The target is a fimbrial protein from Serratia.

Target sequence: MTAKTVFLAMLLGMMAAPVQPTQAVQVNFQGGLVEALPCTINNGDPIEVDFGDNLVIRNLDGVRYRKPVPYQIDCSAAGSVRMSIQGTATRFDGAAIQSSIAGLGIHMSLGNDNPFYLNSFASQVTAQFPPPIMAVPVADPAQPPSPGSFTARATLLAEYQ

Starting nanobody, numbered sequentially along the chain: QLQLQESGPGLVKPSETLSLTCTVSGGSVSDIDSSWGWIRQPPGKGLEWIGHILDGEITFYNPSLENRVTISVDTSKNQFSLKLSSVTAADTAVYYCARPTWDPRTGEFFYYRGQGTLVTVSS

Co-folded model of the target and the binder:
Amino acid sequence: MTAKTVFLAMLLGMMAAPVQPTQAVQVNFQGGLVEALPCTINNGDPIEVDFGDNLVIRNLDGVRYRKPVPYQIDCSAAGSVRMSIQGTATRFDGAAIQSSIAGLGIHMSLGNDNPFYLNSFASQVTAQFPPPIMAVPVADPAQPPSPGSFTARATLLAEYQ
Amino acid sequence: QLQLQESGPGLVKPSETLSLTCTVSGGSVSDIDSSWGWIRQPPGKGLEWIGHILDGEITFYNPSLENRVTISVDTSKNQFSLKLSSVTAADTAVYYCARPTWDPRTGEFFYYRGQGTLVTVSS
């Protein structure tokens, strides 16, 4: 019954339009089609995590230097979202971003401390509770890294499912 | 059954600190791999994530609020709390505490939340 009130607002209720044989009435159909807007992370700003200058190589045990990755998701509409971290994984850990130093990666976890494997999707995310992302430098047990400064880069994306 | 209850003042003056507490029953704030969080809904707007705390220590804050937000746990009272400093009228909202769960391996995401408490920032 709600559709009738809309058409009445469009003057379809003018039944006294006086034409003979003027039983024809104008029928108007209208509507809007929209495309879902994408999600954004951090309003498009890069996310920066700094582990500092004093990481000790023998302490790269996947626990010691853990840091939270701060981010927010802004999606224009309600719905299920999936997330992915895209980049080059290390050879020794598929959830670790390869750094500028051989044998050193940045292990990523999502939610309740689950590995966040690169180039895979985590599903059923909602923007109102972004899952926690943790990052921790890790060393290849077979080929420990050499001393030095390091960088690592990856892309965090979110999209509707 | 897990239940969450917000408590705290409903009126806060501008420039002061908003302070809320969530009392947990039917569960423990110190459970392993537990996360406890705060969200808010300003009048006539969508839900906004404030932050959460994992394992009672590791905080994740909305970057737009991180300079003003502190979330902490009191295990002796089975409570967690929110402090939001330097409030303005823009911080007027219904505030909810929540227990979110993320499990990307099973594809499950859900949360329990409290009934919400309105906090008004006004002179």

All structures and outcomes here are computed predictions, untested by experiment.

Problem: Would Pro100Arg/Arg105Tyr/Phe109Tyr make the binder better?

Solution: Probably not; it looks far worse than its parent, the starting design. In the binder's CDR3 loop, Pro100 and Phe109 originally rest against target Phe129, while Arg105 grazes target Asn114. The variant cannot be placed reliably. A charge beside Phe129 may be costly, but no edit is tested alone.

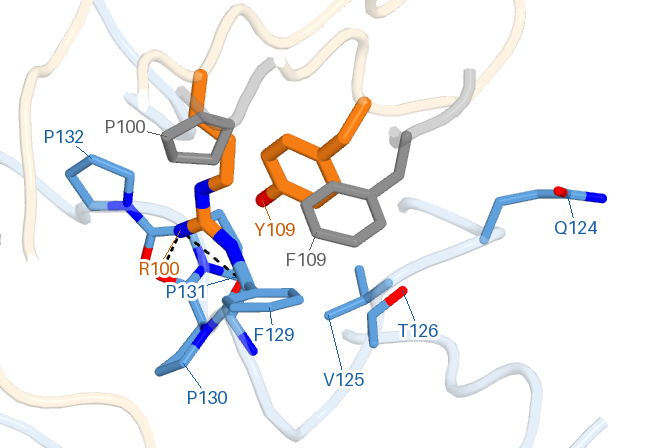
Phe109Tyr and Pro100Arg near target Gln124 and Phe129, with old side chains gray, new ones orange and target residues blue. These views use one predicted model apiece and draw its polar contacts as dashes; the discussion ignores those that don't recur across predictions.

Problem: Would the Trp102Gly variant outcompete the parent for the target?

Solution: No, it is predicted to lose badly. Binder Trp102 covers target Gly111 and Pro130 through Pro132, and hydrogen-bonds to the Phe129 backbone. Glycine has no side chain to do either job, which may explain why no dependable binding mode emerges.

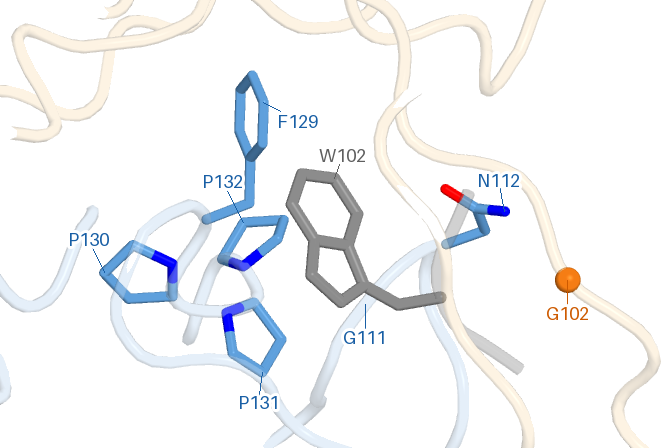
Trp102Gly, laid onto the parent's pose, beside target Gly111 and Phe129 through Pro132.

Problem: Could Pro100Leu/Glu108Asn/Phe110Val strengthen binding?

Solution: Yes, predicted binding improves, and this becomes the parent. In CDR3, Leu100 keeps the contact with target Phe129 and adds Pro131, while Asn108 settles more closely against target Gln124. Binder position 110 makes no lasting contact either way. Fuller hydrophobic packing may help, though the credit cannot be divided.

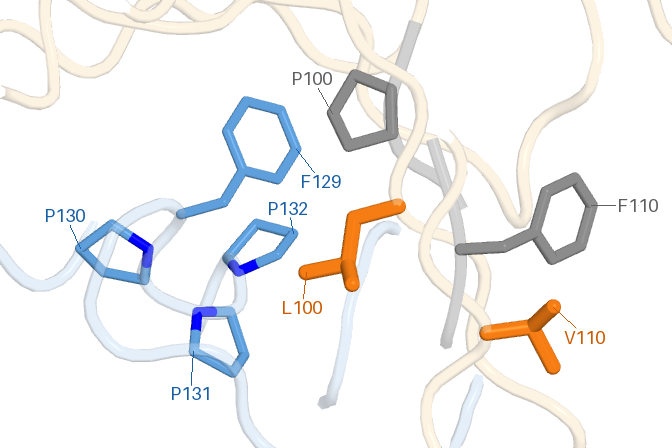
Pro100Leu and Phe110Val with target Phe129 through Pro132.

Problem: Is Tyr111Gly expected to enhance or reduce affinity?

Solution: It is expected to reduce it sharply. Binder Tyr111, in CDR3, lies against target Thr126 and Phe129. Without its ring the binder has no convincing placement, suggesting that this cover for Phe129 matters.

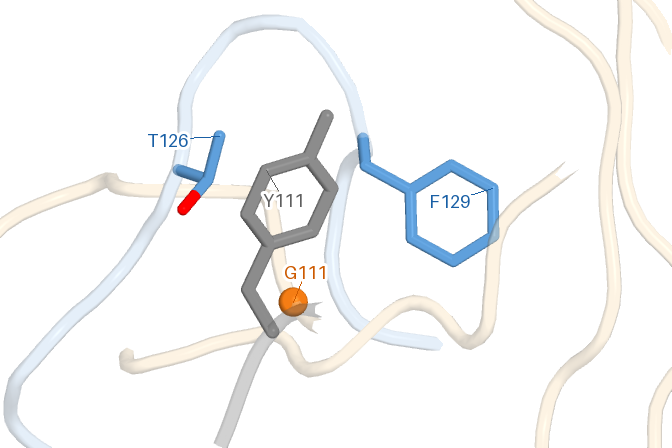
Tyr111Gly, laid onto the parent's pose, beside target Thr126 and Phe129.

Problem: Would His52Tyr/Ile58Leu/Asn108Ser improve the binder?

Solution: Probably not; it looks much worse. In CDR2, Tyr52 only brushes target Phe129, where histidine sits snugly, and Leu58 trades target Pro68 and Met134 for Arg66. Binder Ser108 still meets target Gln124. Poorer hydrophobic packing may outweigh a new salt bridge from binder Asp55 to target Arg66.

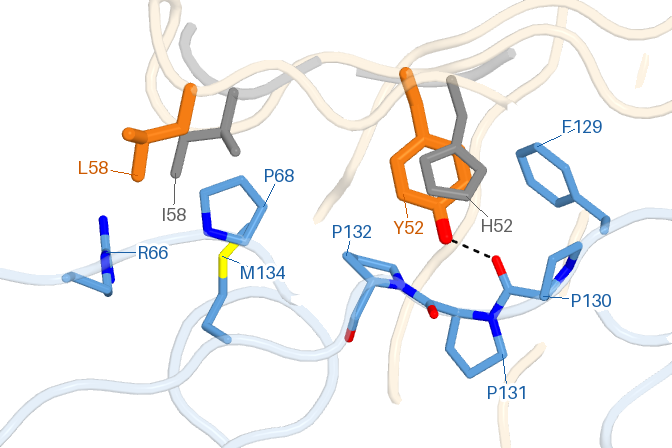
His52Tyr and Ile58Leu near target Arg66, Pro68, Phe129 and Met134.

Problem: Would Leu54Ile/Ile58Glu/Tyr111Arg outcompete the parent?

Solution: No, it is predicted to lose heavily, with no trustworthy pose. Binder Leu54 and Ile58 both meet target Met134, and binder Tyr111 covers target Phe129. Two charges at these nonpolar contacts seem unfavorable, while the effect of Ile54 cannot be separated.

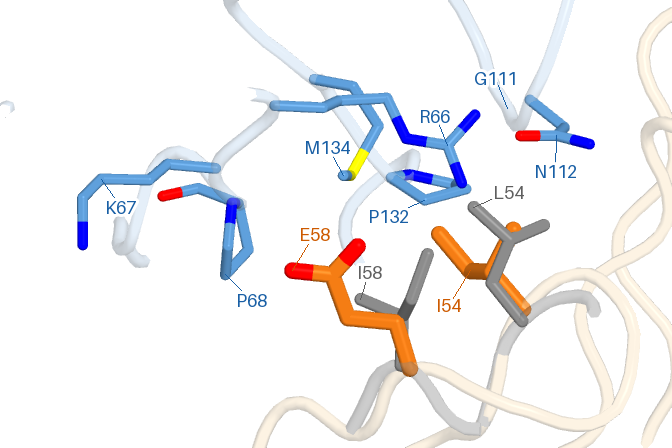
Leu54Ile and Ile58Glu, laid onto the parent's pose, near target Pro68, Pro132 and Met134.

Problem: Could Gly107Gln boost binding?

Solution: No, predicted binding stays about level, so the parent is kept. In CDR3, Gly107 makes a backbone hydrogen bond with target Ser123, which glutamine only skims. New contacts elsewhere, including binder Ser35 against target Phe129, may compensate.

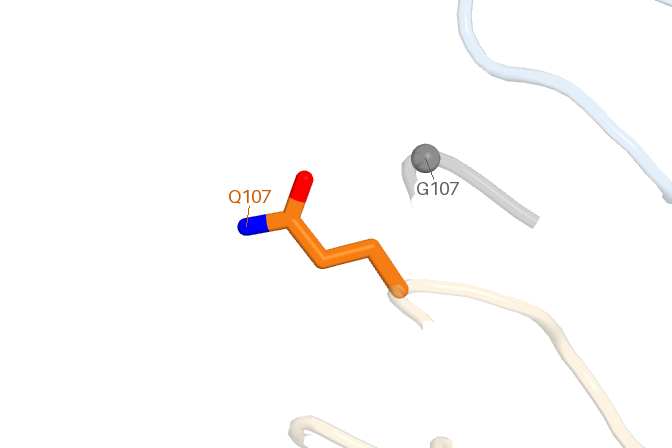
Gly107Gln, with no target residue close enough to draw.

Problem: Is Leu54Trp/Tyr111Ser expected to raise or lower affinity?

Solution: It is expected to lower it greatly, and the pose becomes uncertain. Tryptophan may crowd the space binder Leu54 fills by target Gly111, Asn112, Pro132 and Met134. Removing the binder's Tyr111 ring from target Phe129 could also suffice, as the earlier glycine edit suggests.

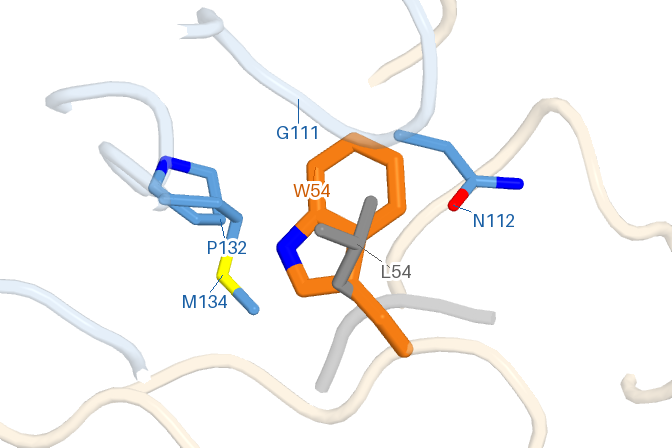
Leu54Trp beside target Gly111, Asn112, Pro132 and Met134.

Problem: Would Asp33Glu/Phe109Ala/Tyr111Ser make a better binder?

Solution: Probably not; it looks far worse and finds no reliable fit. In the parent, CDR1's Asp33 hydrogen-bonds to target Asn114, and Phe109 nestles among target Leu110, Ala122, Gln124, Val125 and Pro131. Stripping the rings from both 109 and 111 plausibly empties much of the interface.

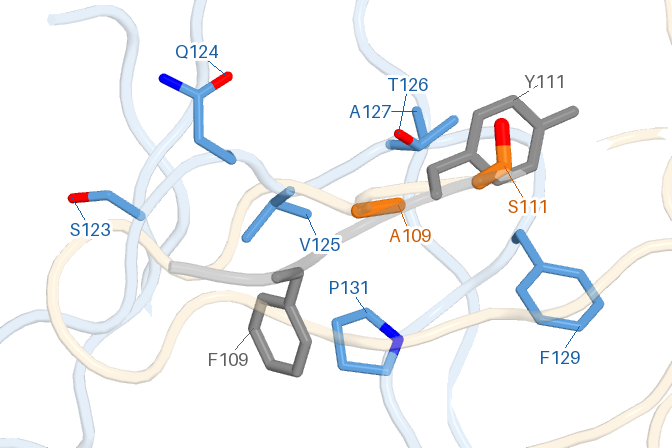
Phe109Ala and Tyr111Ser, laid onto the parent's pose, near target Val125, Thr126, Phe129 and Pro131.

Problem: Would Ile32Arg/Ser35Thr beat the parent for the target?

Solution: Yes, it is predicted to, and both CDR1 edits carry forward. Where Ile32 hardly reaches the target, Arg32 hydrogen-bonds to target Asn112 and forms a salt bridge with Asp113. Binder Thr35, one methyl larger than serine, meets target Phe129 as well as Pro132. Binder His52 also gains a hydrogen bond to the target's Pro130 backbone. Either edit, or both, may be responsible.

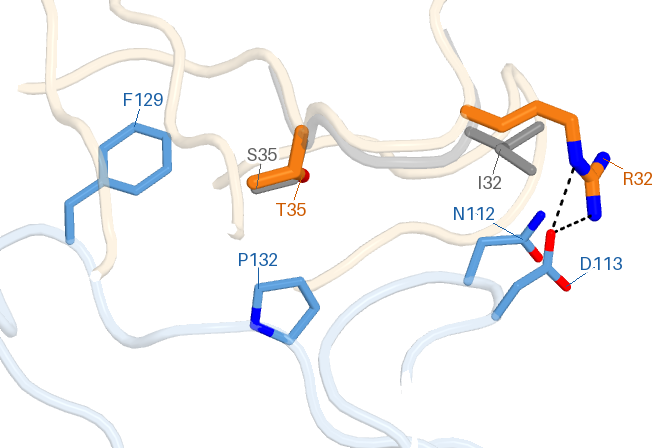
Ile32Arg and Ser35Thr with target Asn112, Asp113, Phe129 and Pro132.

Problem: Could Trp102Ser tighten binding?

Solution: No, predicted binding falls steeply. By this round, binder Trp102 lies against target Leu110, Asn114 and Ala122. Serine retains only a glancing contact with Asn114 and is probably too small to cover this patch.

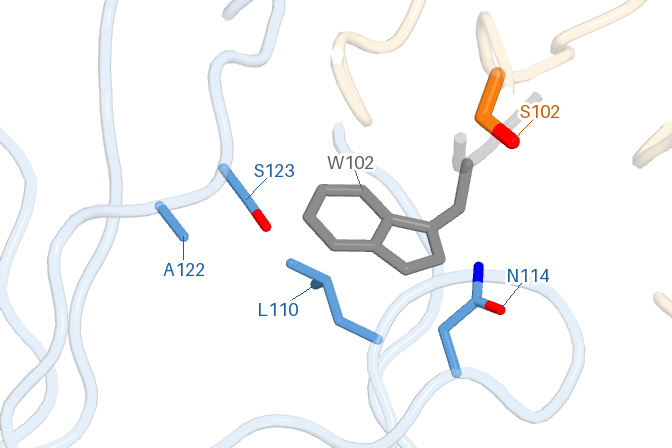
Trp102Ser near target Leu110, Asn114 and Ala122.

Problem: Is Arg32Lys/Gly37Ile expected to be affinity-enhancing or affinity-reducing?

Solution: It is expected to be strongly reducing, with no settled pose. Lysine keeps the charge but may not reproduce arginine's bonds to target Asn112 and Asp113. Binder Gly37 sits at the edge of target Phe129, where isoleucine may not fit. The two effects remain entangled.

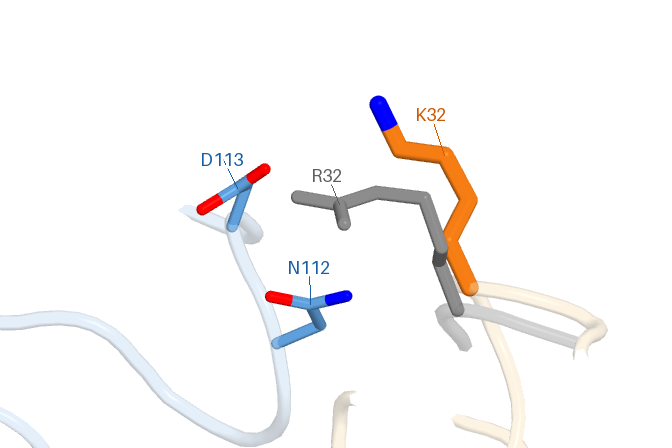
Arg32Lys beside target Asn112 and Asp113.

Problem: Would Arg32Ser/Phe109Gln make the binder better?

Solution: Probably not; it looks much worse. Binder Ser32 gives up the salt bridge to target Asp113. Binder Gln109 keeps target Val125 and bonds to the Thr126 backbone, but loses Leu110, Ala122, Pro131 and the backbone pairing with Ser123. One new polar bond seems a poor exchange.

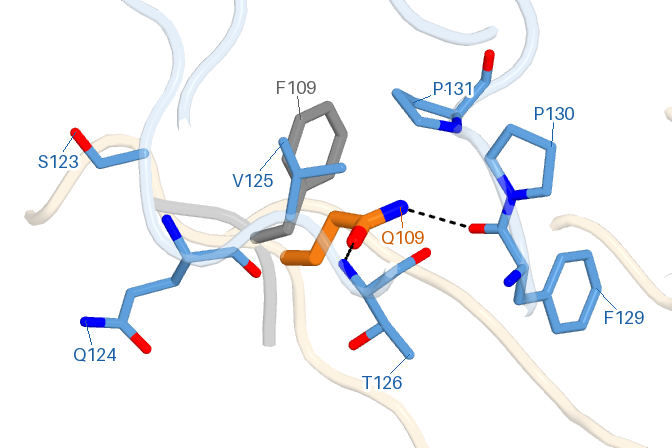
Phe109Gln near target Ser123, Val125, Thr126 and Pro131.

Problem: Would Thr35Met/Asp55Thr/Gly107Tyr outcompete the parent?

Solution: No, it is predicted to lose. Binder Tyr107 adds contacts with target Tyr117 and Ser120 through Ala122, and binder Thr55 meets target Asn112. However, binder Met35 loses target Phe129, and binder His52 loses its bond to target Pro130. These central losses may outweigh the additions.

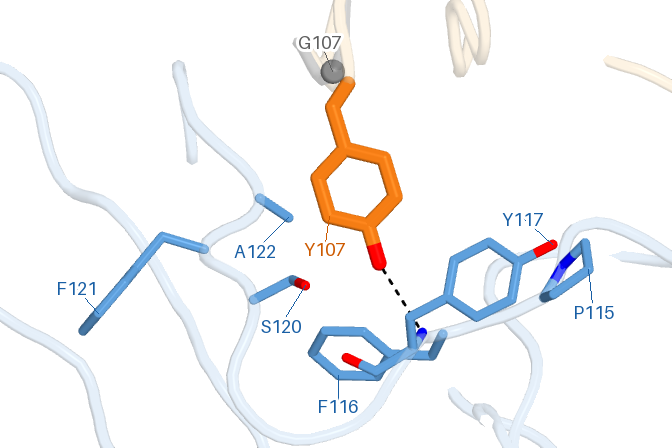
Gly107Tyr beside target Tyr117, Ser120, Phe121 and Ala122.

Problem: Could Trp102Tyr strengthen binding?

Solution: Yes, modelled binding improves, and this variant becomes the parent. Binder Tyr102 meets the same target residues as tryptophan: Leu110, Asn114 and Ala122. Unlike glycine or serine it preserves an aromatic face, but the contacts do not explain its advantage over tryptophan.

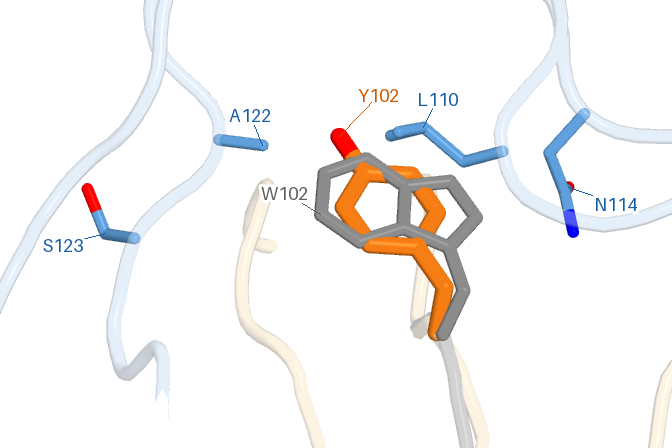
Trp102Tyr near target Leu110, Asn114 and Ala122.

Problem: Is Arg32Lys/Thr35Ile/Tyr111Asp expected to enhance or reduce affinity?

Solution: A large reduction is expected. Binder Lys32 loses the salt bridge to target Asp113, Ile35 keeps target Pro132 but not Phe129, and Asp111 lets go of target Thr126 and Phe129. The binder shifts position, perhaps because several supports go at once.

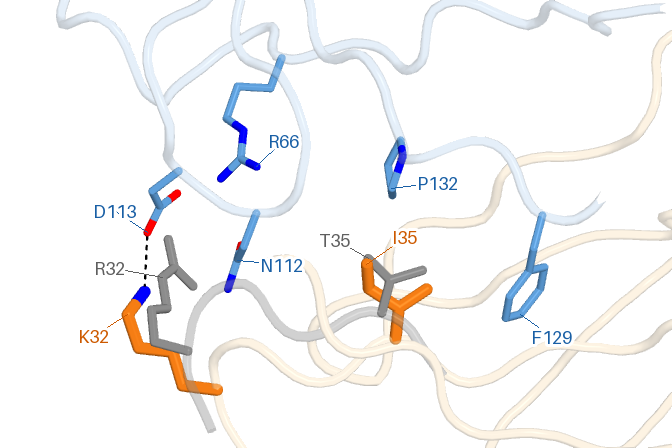
Thr35Ile and Arg32Lys with target Asp113, Phe129 and Pro132.

Problem: Would Gly37Trp/Leu54Phe improve the binder?

Solution: Probably not; it looks far worse, and its placement is doubtful. Both edits add bulk, at binder position 37 beside target Phe129 and at 54 against target Gly111, Pro132 and Met134. Crowding at either site is plausible.

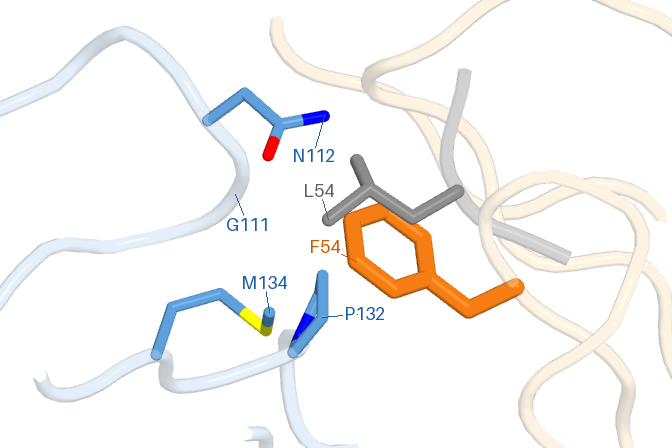
Leu54Phe beside target Gly111, Asn112, Pro132 and Met134.

The best design carries Ile32Arg/Ser35Thr/Pro100Leu/Trp102Tyr/Glu108Asn/Phe110Val. It is predicted to be far better than the start, with a confidently modelled interface.

Final sequence: QLQLQESGPGLVKPSETLSLTCTVSGGSVSDRDSTWGWIRQPPGKGLEWIGHILDGEITFYNPSLENRVTISVDTSKNQFSLKLSSVTAADTAVYYCARLTYDPRTGNFVYYRGQGTLVTVSS

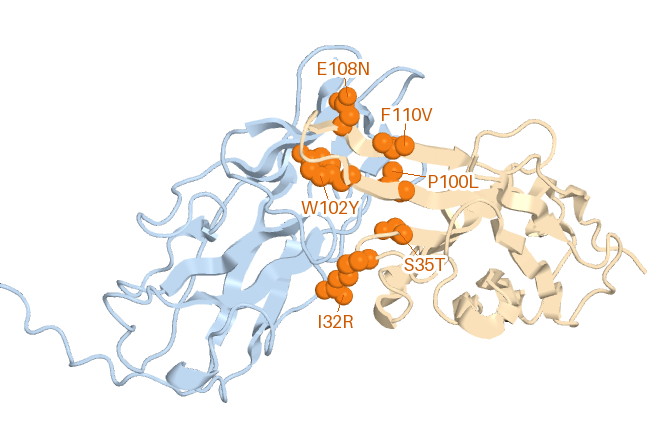
The final complex, with the target pale blue, the binder pale orange and side chains that differ from the start as orange spheres.

The predictions favor a binder that encloses the target's loop from Phe129 to Pro132 with aromatic and modestly sized side chains: Thr35, Trp49, His52, Leu54, Phe60, Leu100 and Tyr111. They also favor rings at binder positions 102 and 109 against target Leu110 and Ala122, with tyrosine the best tried at 102, and arginine at binder position 32 facing target Asp113. Single edits support the rings at 102 and 111; the other preferences rest on combined edits or contacts alone.

The predictions argue against shrinking those rings, placing charges against the nonpolar patch, or adding bulk at binder positions 37 and 54. Extra contacts at the rim appear not to repay losses around target Phe129.